An arginine on a β-strand is the most distinctive residue of this site on the bacterial UPF0102 protein COV76_07635, the target of a 66-residue minibinder. All structures and binding effects described here are computed, not measured.

Target: MTGSRSALGRRGEEAAARFLTRSGYRILERNVRVGRGEVDLIARQGGFICFVEVKSAPVGAAVPPEEHLSAGKRRQLVQLAARWLAARGLSEAPVRFDVAAVTLAEDQPPAVRLIPGAFDADGD

Starting binder: MKYFFVKGKVKNSKKEDWGLLMIDDDVEAKPPFLINLFSGLKIEEIIELKGMDFNEAIEKIKKLAK

Backbone model:
């Protein structure tokens, strides 16, 4: 899986990284690919390793923000997390999956809506 | 950082969405600005979490979302 990100997507990821860092996240990696899976940010926060998906939209866009991730994408992220952790000897670390929805406009500051722990591996 | 709990209904759906809204301290977060941020969501609640750090805010929004 390959691809370049749009200018909107790059702006969204930068805003998310900045806001999360100011809130106590420590960004470990960005735009991570493992097998066919991809995640936008991997970070530490509050004793967790957080796998963060960033969704960007301009102000006024009609795209519903609740479209966090399909069931298939959630499975891919869980598998990506397991592989990423195993490669680093971190398989026992507590993990969390977050979604960051970024709203962008040319004439106003960005805002980030975080859904922490948006899902878990088994619904538990 | 300013933190808000936000909750609303997804347009054209009965599903709800919620989260921790994060806004820079120097931004005036008045209702017109807050309402304009949420494309696709009919906002039902916005609560400012004054005086809370991130961890406190996360714990608070989990209770509010229930």
């Amino acid at each position: 899986m390959t691809g370049s990100r749009s200018a909107l997507g790059r702006r969204g990821e930068e805003a998310a990284a900045r806001f999360l860092t100011r809130s106590g996240y420590r960004i470990l990696e960005r735009n991570v690919r493992v097998g066919r899976g991809e995640v936008d940010l991997i970070a530490r926060q509050g004793g967790f390793i957080c796998f963060v998906e960033v969704k960007s939209a301009p102000v006024g866009a009609a795209v519903p923000p609740e479209e966090h991730l399909s069931a298939g994408k959630r499975r891919q992220l869980v598998q990506l997390a397991a592989r990423w952790l195993a490669a680093r000897g971190l398989s026992e670390a507590p993990v969390r999956f977050d979604v960051a929805a970024v709203t962008l406009a040319e004439d106003q500051p960005p805002a980030v809506r975080l859904i922490p722990g948006a899902f878990d591996a088994d619904g538990d | 950082m300013k933190y808000f709990f936000v909750k609303g209904k997804v347009k054209n759906s009965k599903k709800e969405d919620w989260g921790l809204l994060m806004i820079d301290d120097d931004v005036e977060a008045k209702p017109p600005f807050l309402i304009n941020l949420f494309s696709g969501l009919k906002i039902e609640e916005i609560i400012e979490l004054k005086g809370m750090d991130f961890n406190e805010a996360i714990e608070k929004i989990k209770k509010l979302a229930k």

The binder's second strand pairs with the target strand carrying that arginine, Arg113. Mutations always refer to the binder, and their contact partners to the target. Each variant is built on the running best, initially the starting design, and compared with it.

In Gly19Asp/Leu21Met/Gly40Met, the original strand residues at 19 and 21 only graze Arg113 and its neighbours, and loop residue Gly40 brushes Ala62. This binder is predicted to engage the target far less tightly than the running best does. Asp19 and Met21 both reach Arg113, but the binder's Val6, Asp17 and Trp18 lose it, suggesting that new partners displace established ones.

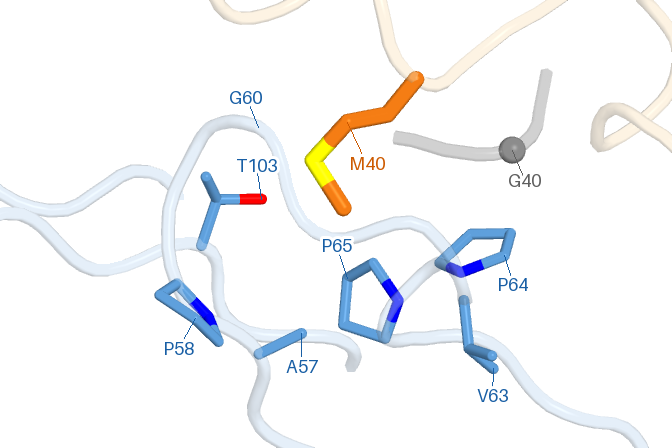
Gly40Met near target Gly60, Val63 and Pro65, with the old side chain gray, the new one orange and target residues blue. The close-ups each come from a single predicted structure, whose polar contacts are dashed; only those that persist from model to model count as bonds in the text.

Met1Tyr/Asp24Phe replaces a terminal methionine lying against Phe19 and Arg22, and a loop aspartate that touches Phe19 and pairs with Arg18 and Arg22. The model suggests much lower affinity. Tyr1 keeps the methionine's partners and Phe24 meets Phe19, Pro109 and Pro110, but the salt bridges vanish, which is the likely cost.

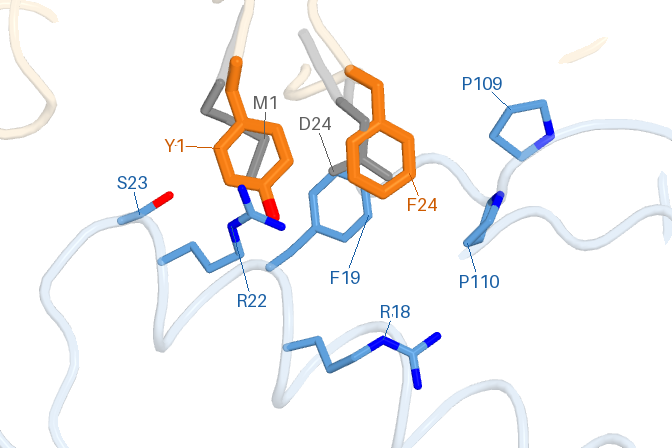
Met1Tyr/Asp24Phe beside target Arg18, Phe19 and Arg22.

Trp18Met/Leu20Tyr/Met22Trp/Phe54Ala alters strand residues whose backbones bond to Arg113, Leu114 and Val112, along with a helix residue covering Ser23, Tyr25, Gln45 and Leu114. The variant shows far poorer predicted binding. No reliable complex emerges; tryptophan may be too bulky where Met22 nestles against the target's Phe19, Leu20 and Val112.

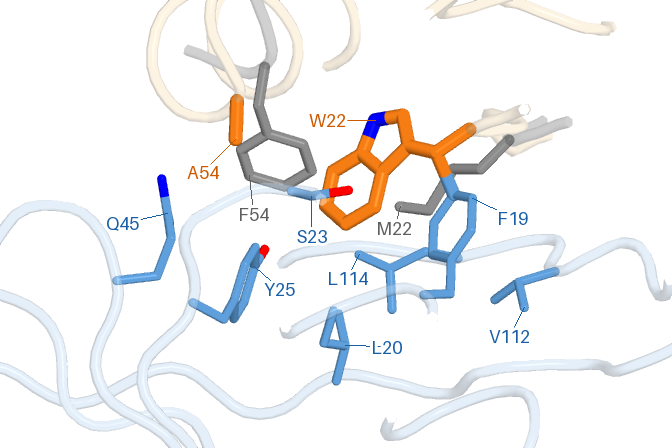
Met22Trp/Phe54Ala among target Phe19, Tyr25, Val112 and Leu114.

In Val10Pro/Val27Ile/Leu37Met/Ser39Gln, Val10 has no steady partner, Val27 rests on Pro109, Leu37 on Thr103 and Ala111, and Ser39 meets Gly60 and bonds to the Ala61 backbone. The binder is expected to bind less tightly. Ile27 and Met37 keep their partners and Pro10 reaches Pro64, but Gln39 loses the hydrogen bond, perhaps being too long for it.

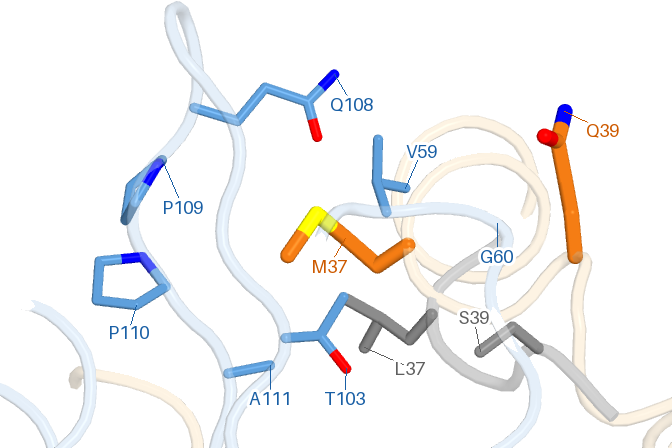
Leu37Met/Ser39Gln near target Gly60, Thr103 and Ala111.

Met22Glu/Phe38Ser/Phe54Tyr changes the methionine against Phe19 and Val112, a loop residue skimming Arg113, and the ring beside Tyr25. The modelled binder engages the target far less tightly, and its placement is uncertain. A charge in the hydrophobic patch at position 22 is a plausible cause.

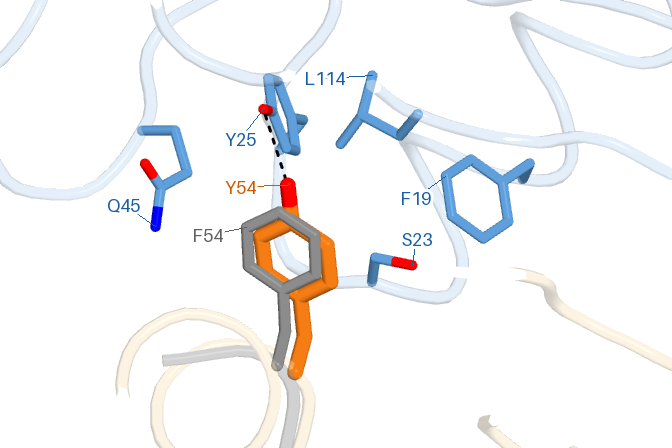
Phe54Tyr beside target Ser23, Tyr25, Gln45 and Leu114.

Leu21Ile/Phe54Ile replaces a leucine that grazes Ala111 through Arg113 and the ring spanning Ser23, Tyr25, Gln45 and Leu114. The model leaves affinity about where it was, and the variant is not kept. Ile54 retains only Ser23, but the binder's Leu20 now leans on Leu114, possibly compensating.

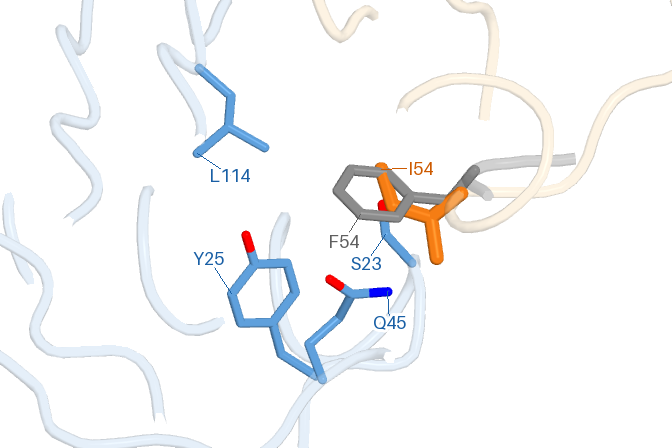
Phe54Ile with target Ser23, Tyr25, Gln45 and Leu114.

Phe54Ile/Lys63Glu combines the same ring replacement with a change at a helix lysine that has no steady partner. The variant shows better predicted binding and becomes the running best. Ile54 again touches Ser23 while the binder's Leu20 gains Leu114, and Glu63 stays off the interface. Since this packing also appears in the preceding variant, the contacts do not explain the gain.

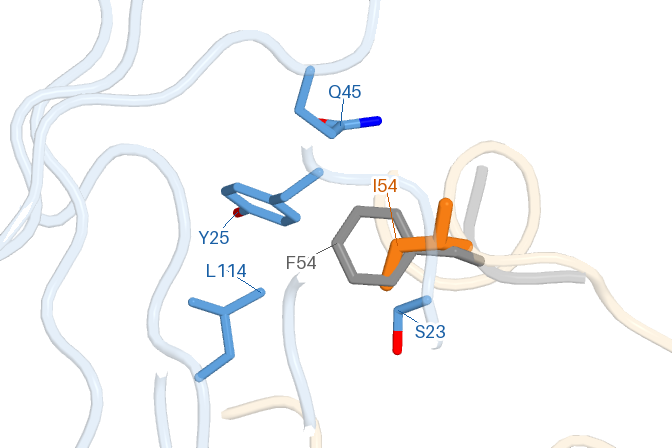
Phe54Ile facing target Ser23 and Leu114.

Leu20Val/Ile58Met alters the leucine now on Leu114 and a helix residue resting on Pro116. The binder is expected to bind much less tightly. Met58 extends to Tyr25 and Arg96, while Val20 keeps its backbone bond but loses side-chain contact with Leu114. Valine may be too short, even though the binder's Ile54 now reaches that leucine.

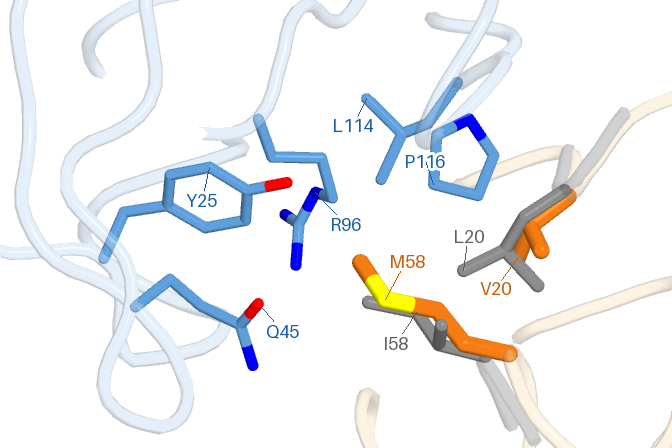
Leu20Val/Ile58Met around target Tyr25, Arg96, Leu114 and Pro116.

Leu20Lys/Leu37Met/Asn55Gln changes the residues meeting Leu114, Thr103 with Ala111, and Gln45, respectively. This binder is predicted to engage the target far less tightly, with no dependable arrangement of the chains. Lysine probably suits the nonpolar surface of Leu114 poorly.

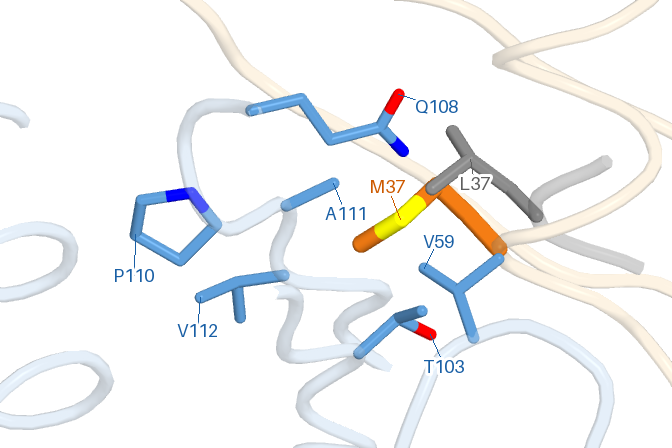
Leu37Met near target Thr103 and Ala111, with the variant superposed on the earlier design's pose.

Lys15Arg/Leu20Ala replaces a loop lysine touching Glu66 and, again, the leucine on Leu114. The model suggests much lower affinity. Arg15 finds no steady partner, and Ala20 keeps only the backbone bond. As with valine, strand pairing survives without side-chain packing, suggesting that pairing alone is insufficient.

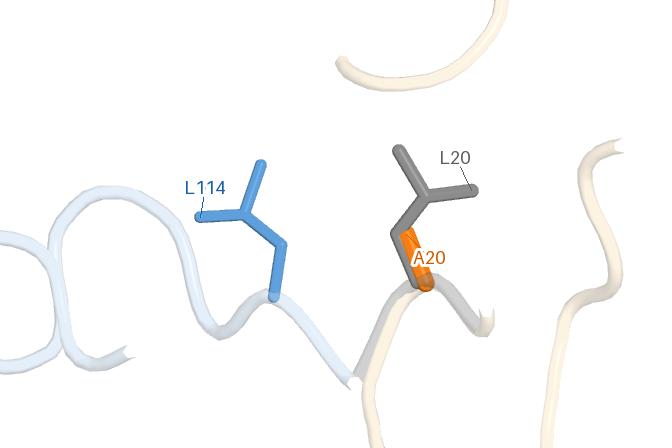
Leu20Ala opposite target Leu114.

In Tyr3Phe/Gly19Lys/Met22Pro/Ile54Leu, Tyr3 and Ile54 originally touch Ser23, Gly19 skims Arg113 and Leu114, and Met22 meets Phe19 and pairs with Val112. The variant shows far poorer computed binding and cannot be placed with confidence. Proline lacks the amide hydrogen used in strand pairing, and Lys19 may be repelled by Arg113.

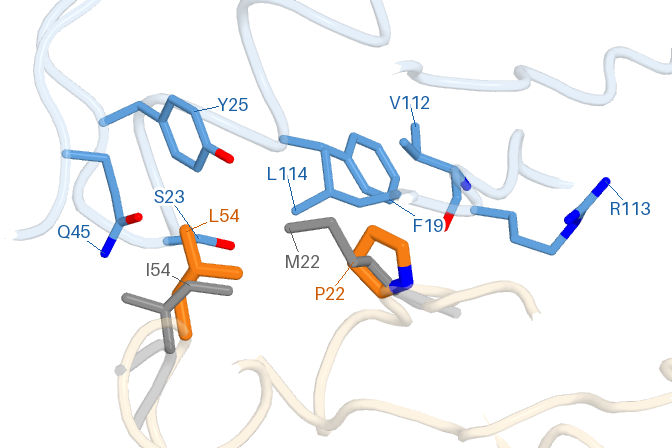
Met22Pro/Ile54Leu near target Phe19, Ser23 and Val112, with the variant superposed on the earlier design's pose.

Val27Trp/Leu41Ile changes the loop residue on Pro109 and a third-strand residue just reaching Arg113. The binder is expected to bind about as tightly, and the running best stands. Trp27 stays on Pro109 and Ile41 settles against Arg113. Position 27 appears to have room for bulk without profiting from it.

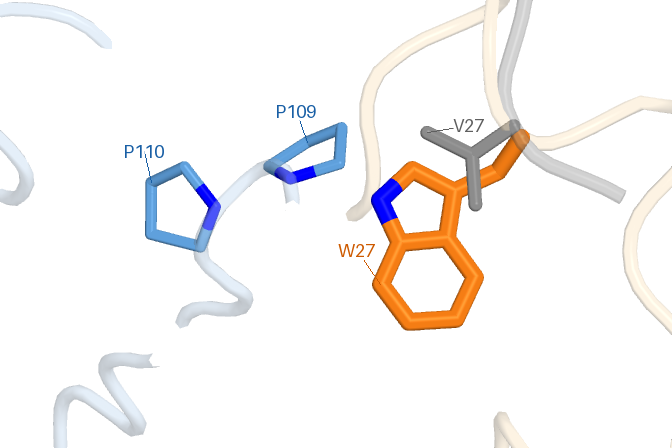
Val27Trp beside target Pro109 and Pro110.

Leu21Ile/Val27Leu/Leu41Glu alters two leucines at the fringe of Arg113 and the valine on Pro109. The modelled binder engages the target less tightly. Ile21 meets Arg113 and Leu27 keeps Pro109, but Glu41 forms no salt bridge. Earlier variants accommodate Ile21 and a larger residue 27, so suspicion falls on the glutamate.

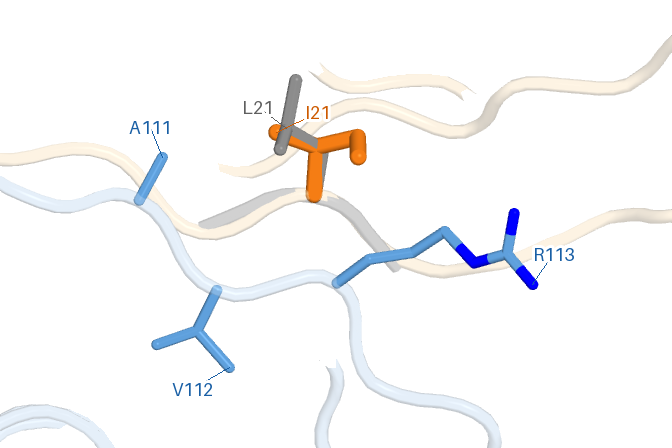
Leu21Ile beside target Ala111, Val112 and Arg113.

Phe33Arg/Ile58Asn replaces helix residues lying on Gln108 and Pro116. The model suggests lower affinity. Arg33 has no steady partner, and the binder's Leu37 loses Ala111. Asn58 keeps Pro116 and bonds to Gln45, but these and new contacts elsewhere apparently do not repay the loss of two hydrophobic side chains.

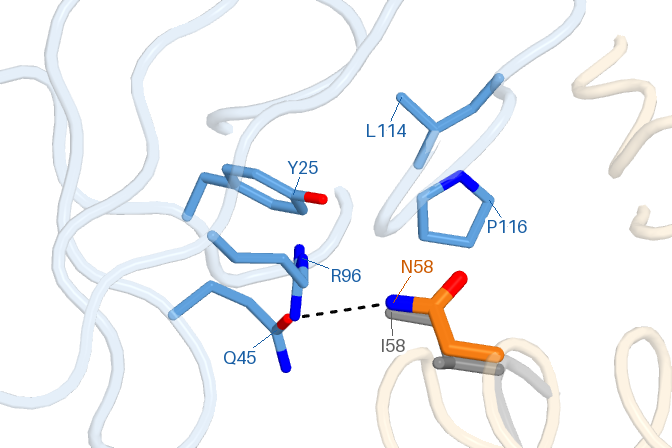
Ile58Asn near target Gln45 and Pro116.

In Asp17Trp/Leu20Tyr/Phe33Thr/Ile58Asp, Asp17 originally touches Pro65 and pairs with Arg113, while the others rest on Leu114, Gln108 and Pro116. The variant shows far poorer predicted binding. Trp17 spreads over Val63 through Pro65, Tyr20 covers Leu114 and Pro116, Thr33 disengages, and Asp58 bonds to Gln45. The added aromatic packing probably cannot offset losing the salt bridge, the binder's Trp18 backbone bond to Arg113, and its helix contacts with Pro116.

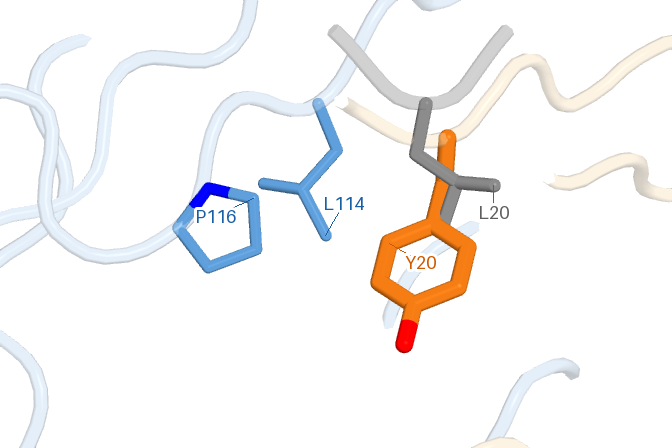
Leu20Tyr against target Leu114 and Pro116.

Ile35Ala/Ser39Ala/Ile54Phe changes a helix residue without a steady partner, the serine bonded to the Gly60 and Ala61 backbone, and the isoleucine on Ser23. The binder is expected to bind less tightly. Ala39 cannot make those hydrogen bonds, and Phe54 regains its broad footprint as the binder's Leu20 loses Leu114. Either loss could contribute.

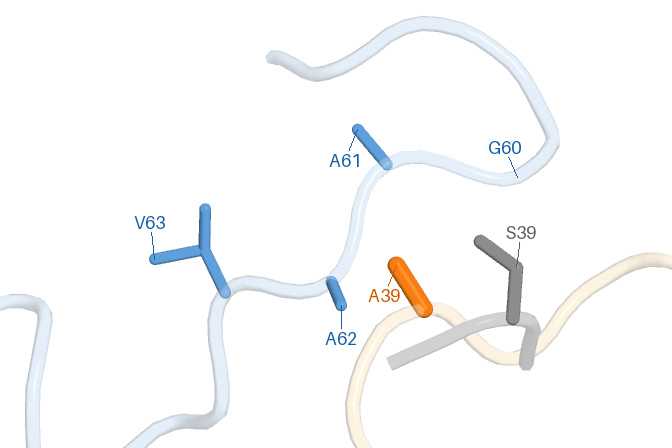
Ser39Ala beside target Gly60 and Ala61.

Phe33Leu/Leu37Val/Gly40His alters the residue on Gln108, the one on Thr103 and Ala111, and a glycine brushing Ala61. This binder is predicted to engage the target more tightly and becomes the running best. Leu33 moves to Ala111, Val37 keeps Thr103, and His40 meets Pro65 and hydrogen-bonds to Arg113. The binder's Met22, Ile23 and Asn36 also gain contacts, so the smaller helix residues may allow closer seating while histidine adds a polar anchor.

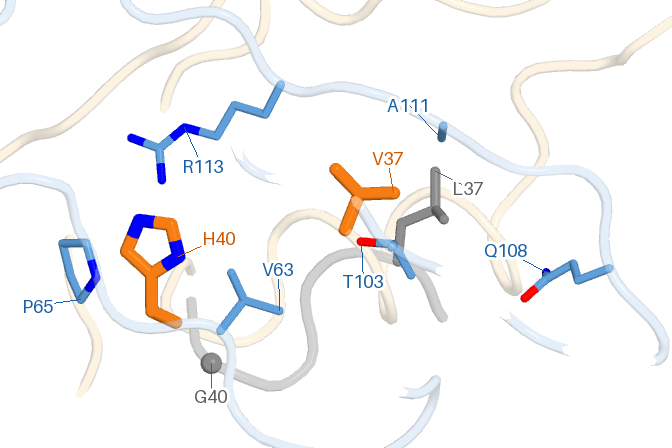
Leu37Val/Gly40His among target Pro65, Thr103 and Arg113.

Asp24Ser/Leu33Tyr/Ile54Ala/Ile58His replaces the aspartate paired with Arg18 and Arg22, and residues on Ala111, Ser23 and Pro116. The model suggests much lower affinity. Tyr33 meets Gln108, Ala54 keeps Ser23, and His58 trades Pro116 for Tyr25, Gln45 and Leu114. Ser24 forfeits the salt bridges, as Phe24 does, which again points to a need for negative charge there.

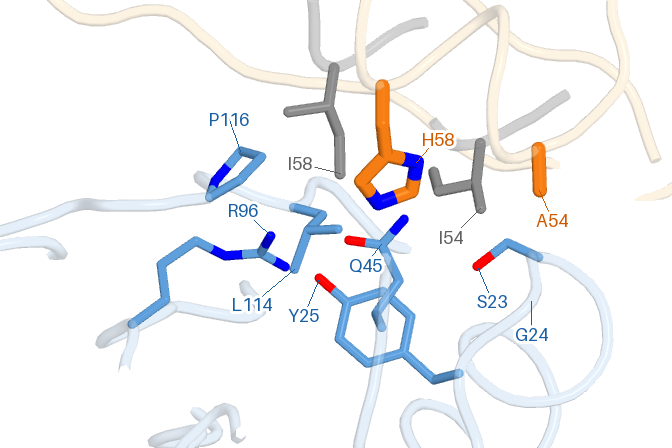
Ile54Ala/Ile58His near target Ser23, Tyr25, Gln45 and Leu114.

In Met22Ile/Ile23Leu/Asp24Glu/Asn55Ser, Met22 originally sits against Phe19, Val112 and Leu114, Ile23 rests on Ala111, Asp24 pairs with Arg18 and Arg22, and Asn55 bonds to Gln45. The variant shows better predicted binding and is carried forward. All these contacts persist, Glu24 adds Phe19, and the binder's Tyr3 bonds to Ser23. The binder's Asp17 also escapes a close approach to the like-charged Glu66. Glutamate's reach and isoleucine's preference for strands may help, though no mutation is isolated.

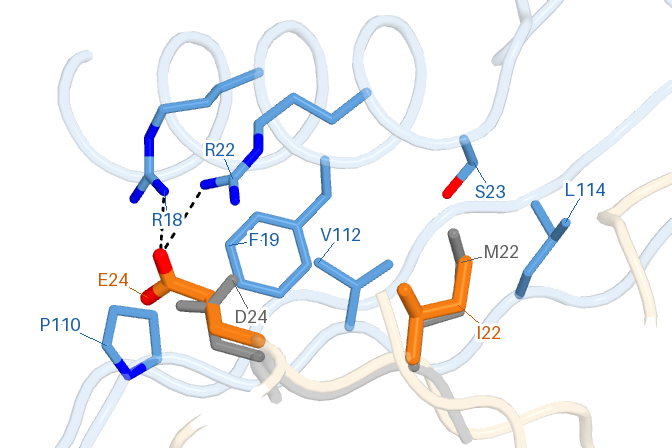
Met22Ile/Asp24Glu among target Arg18, Phe19, Arg22 and Val112.

This variant is the best overall, with a confidently modelled interface and far better predicted binding than the starting design. It carries Met22Ile/Ile23Leu/Asp24Glu/Phe33Leu/Leu37Val/Gly40His/Phe54Ile/Asn55Ser/Lys63Glu.

Final binder: MKYFFVKGKVKNSKKEDWGLLILEDDVEAKPPLLINVFSHLKIEEIIELKGMDISEAIEKIKELAK

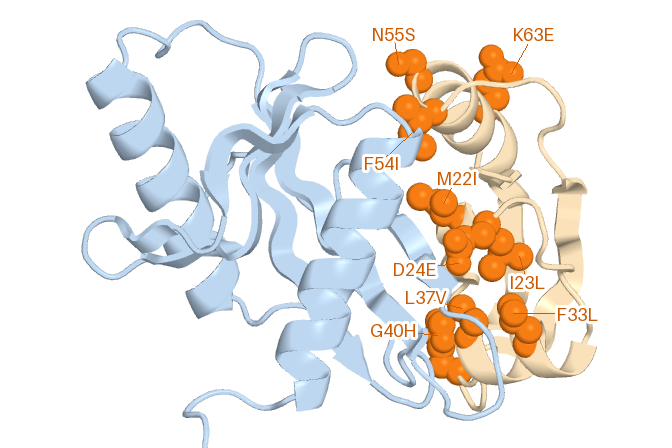
The final complex, with the target pale blue, the binder pale orange and side chains that differ from the start as orange spheres.

Because every variant combines mutations, preferences at single positions remain inferences. The predictions favor a binder strand whose backbone at 18, 20 and 22 bonds to the target's Val112 through Leu114, with leucine at 20 on Leu114 and isoleucine or methionine at 22 against Phe19. They favor an acidic residue at 24 for Arg18 and Arg22, and Asp17 and His40 around Arg113. Moderately sized aliphatic residues suit binder positions 33, 37 and 54, as do isoleucines at 58 and 61 on Pro116. Small polar residues suit 39, for the backbone around Gly60, and 55, for Gln45.

The predictions disfavor shortening, enlarging or charging binder residue 20, and placing proline, glutamate or tryptophan at 22. They also disfavor an uncharged residue at 24, a polar one at 58, and extra packing gained at the expense of established salt bridges and hydrogen bonds.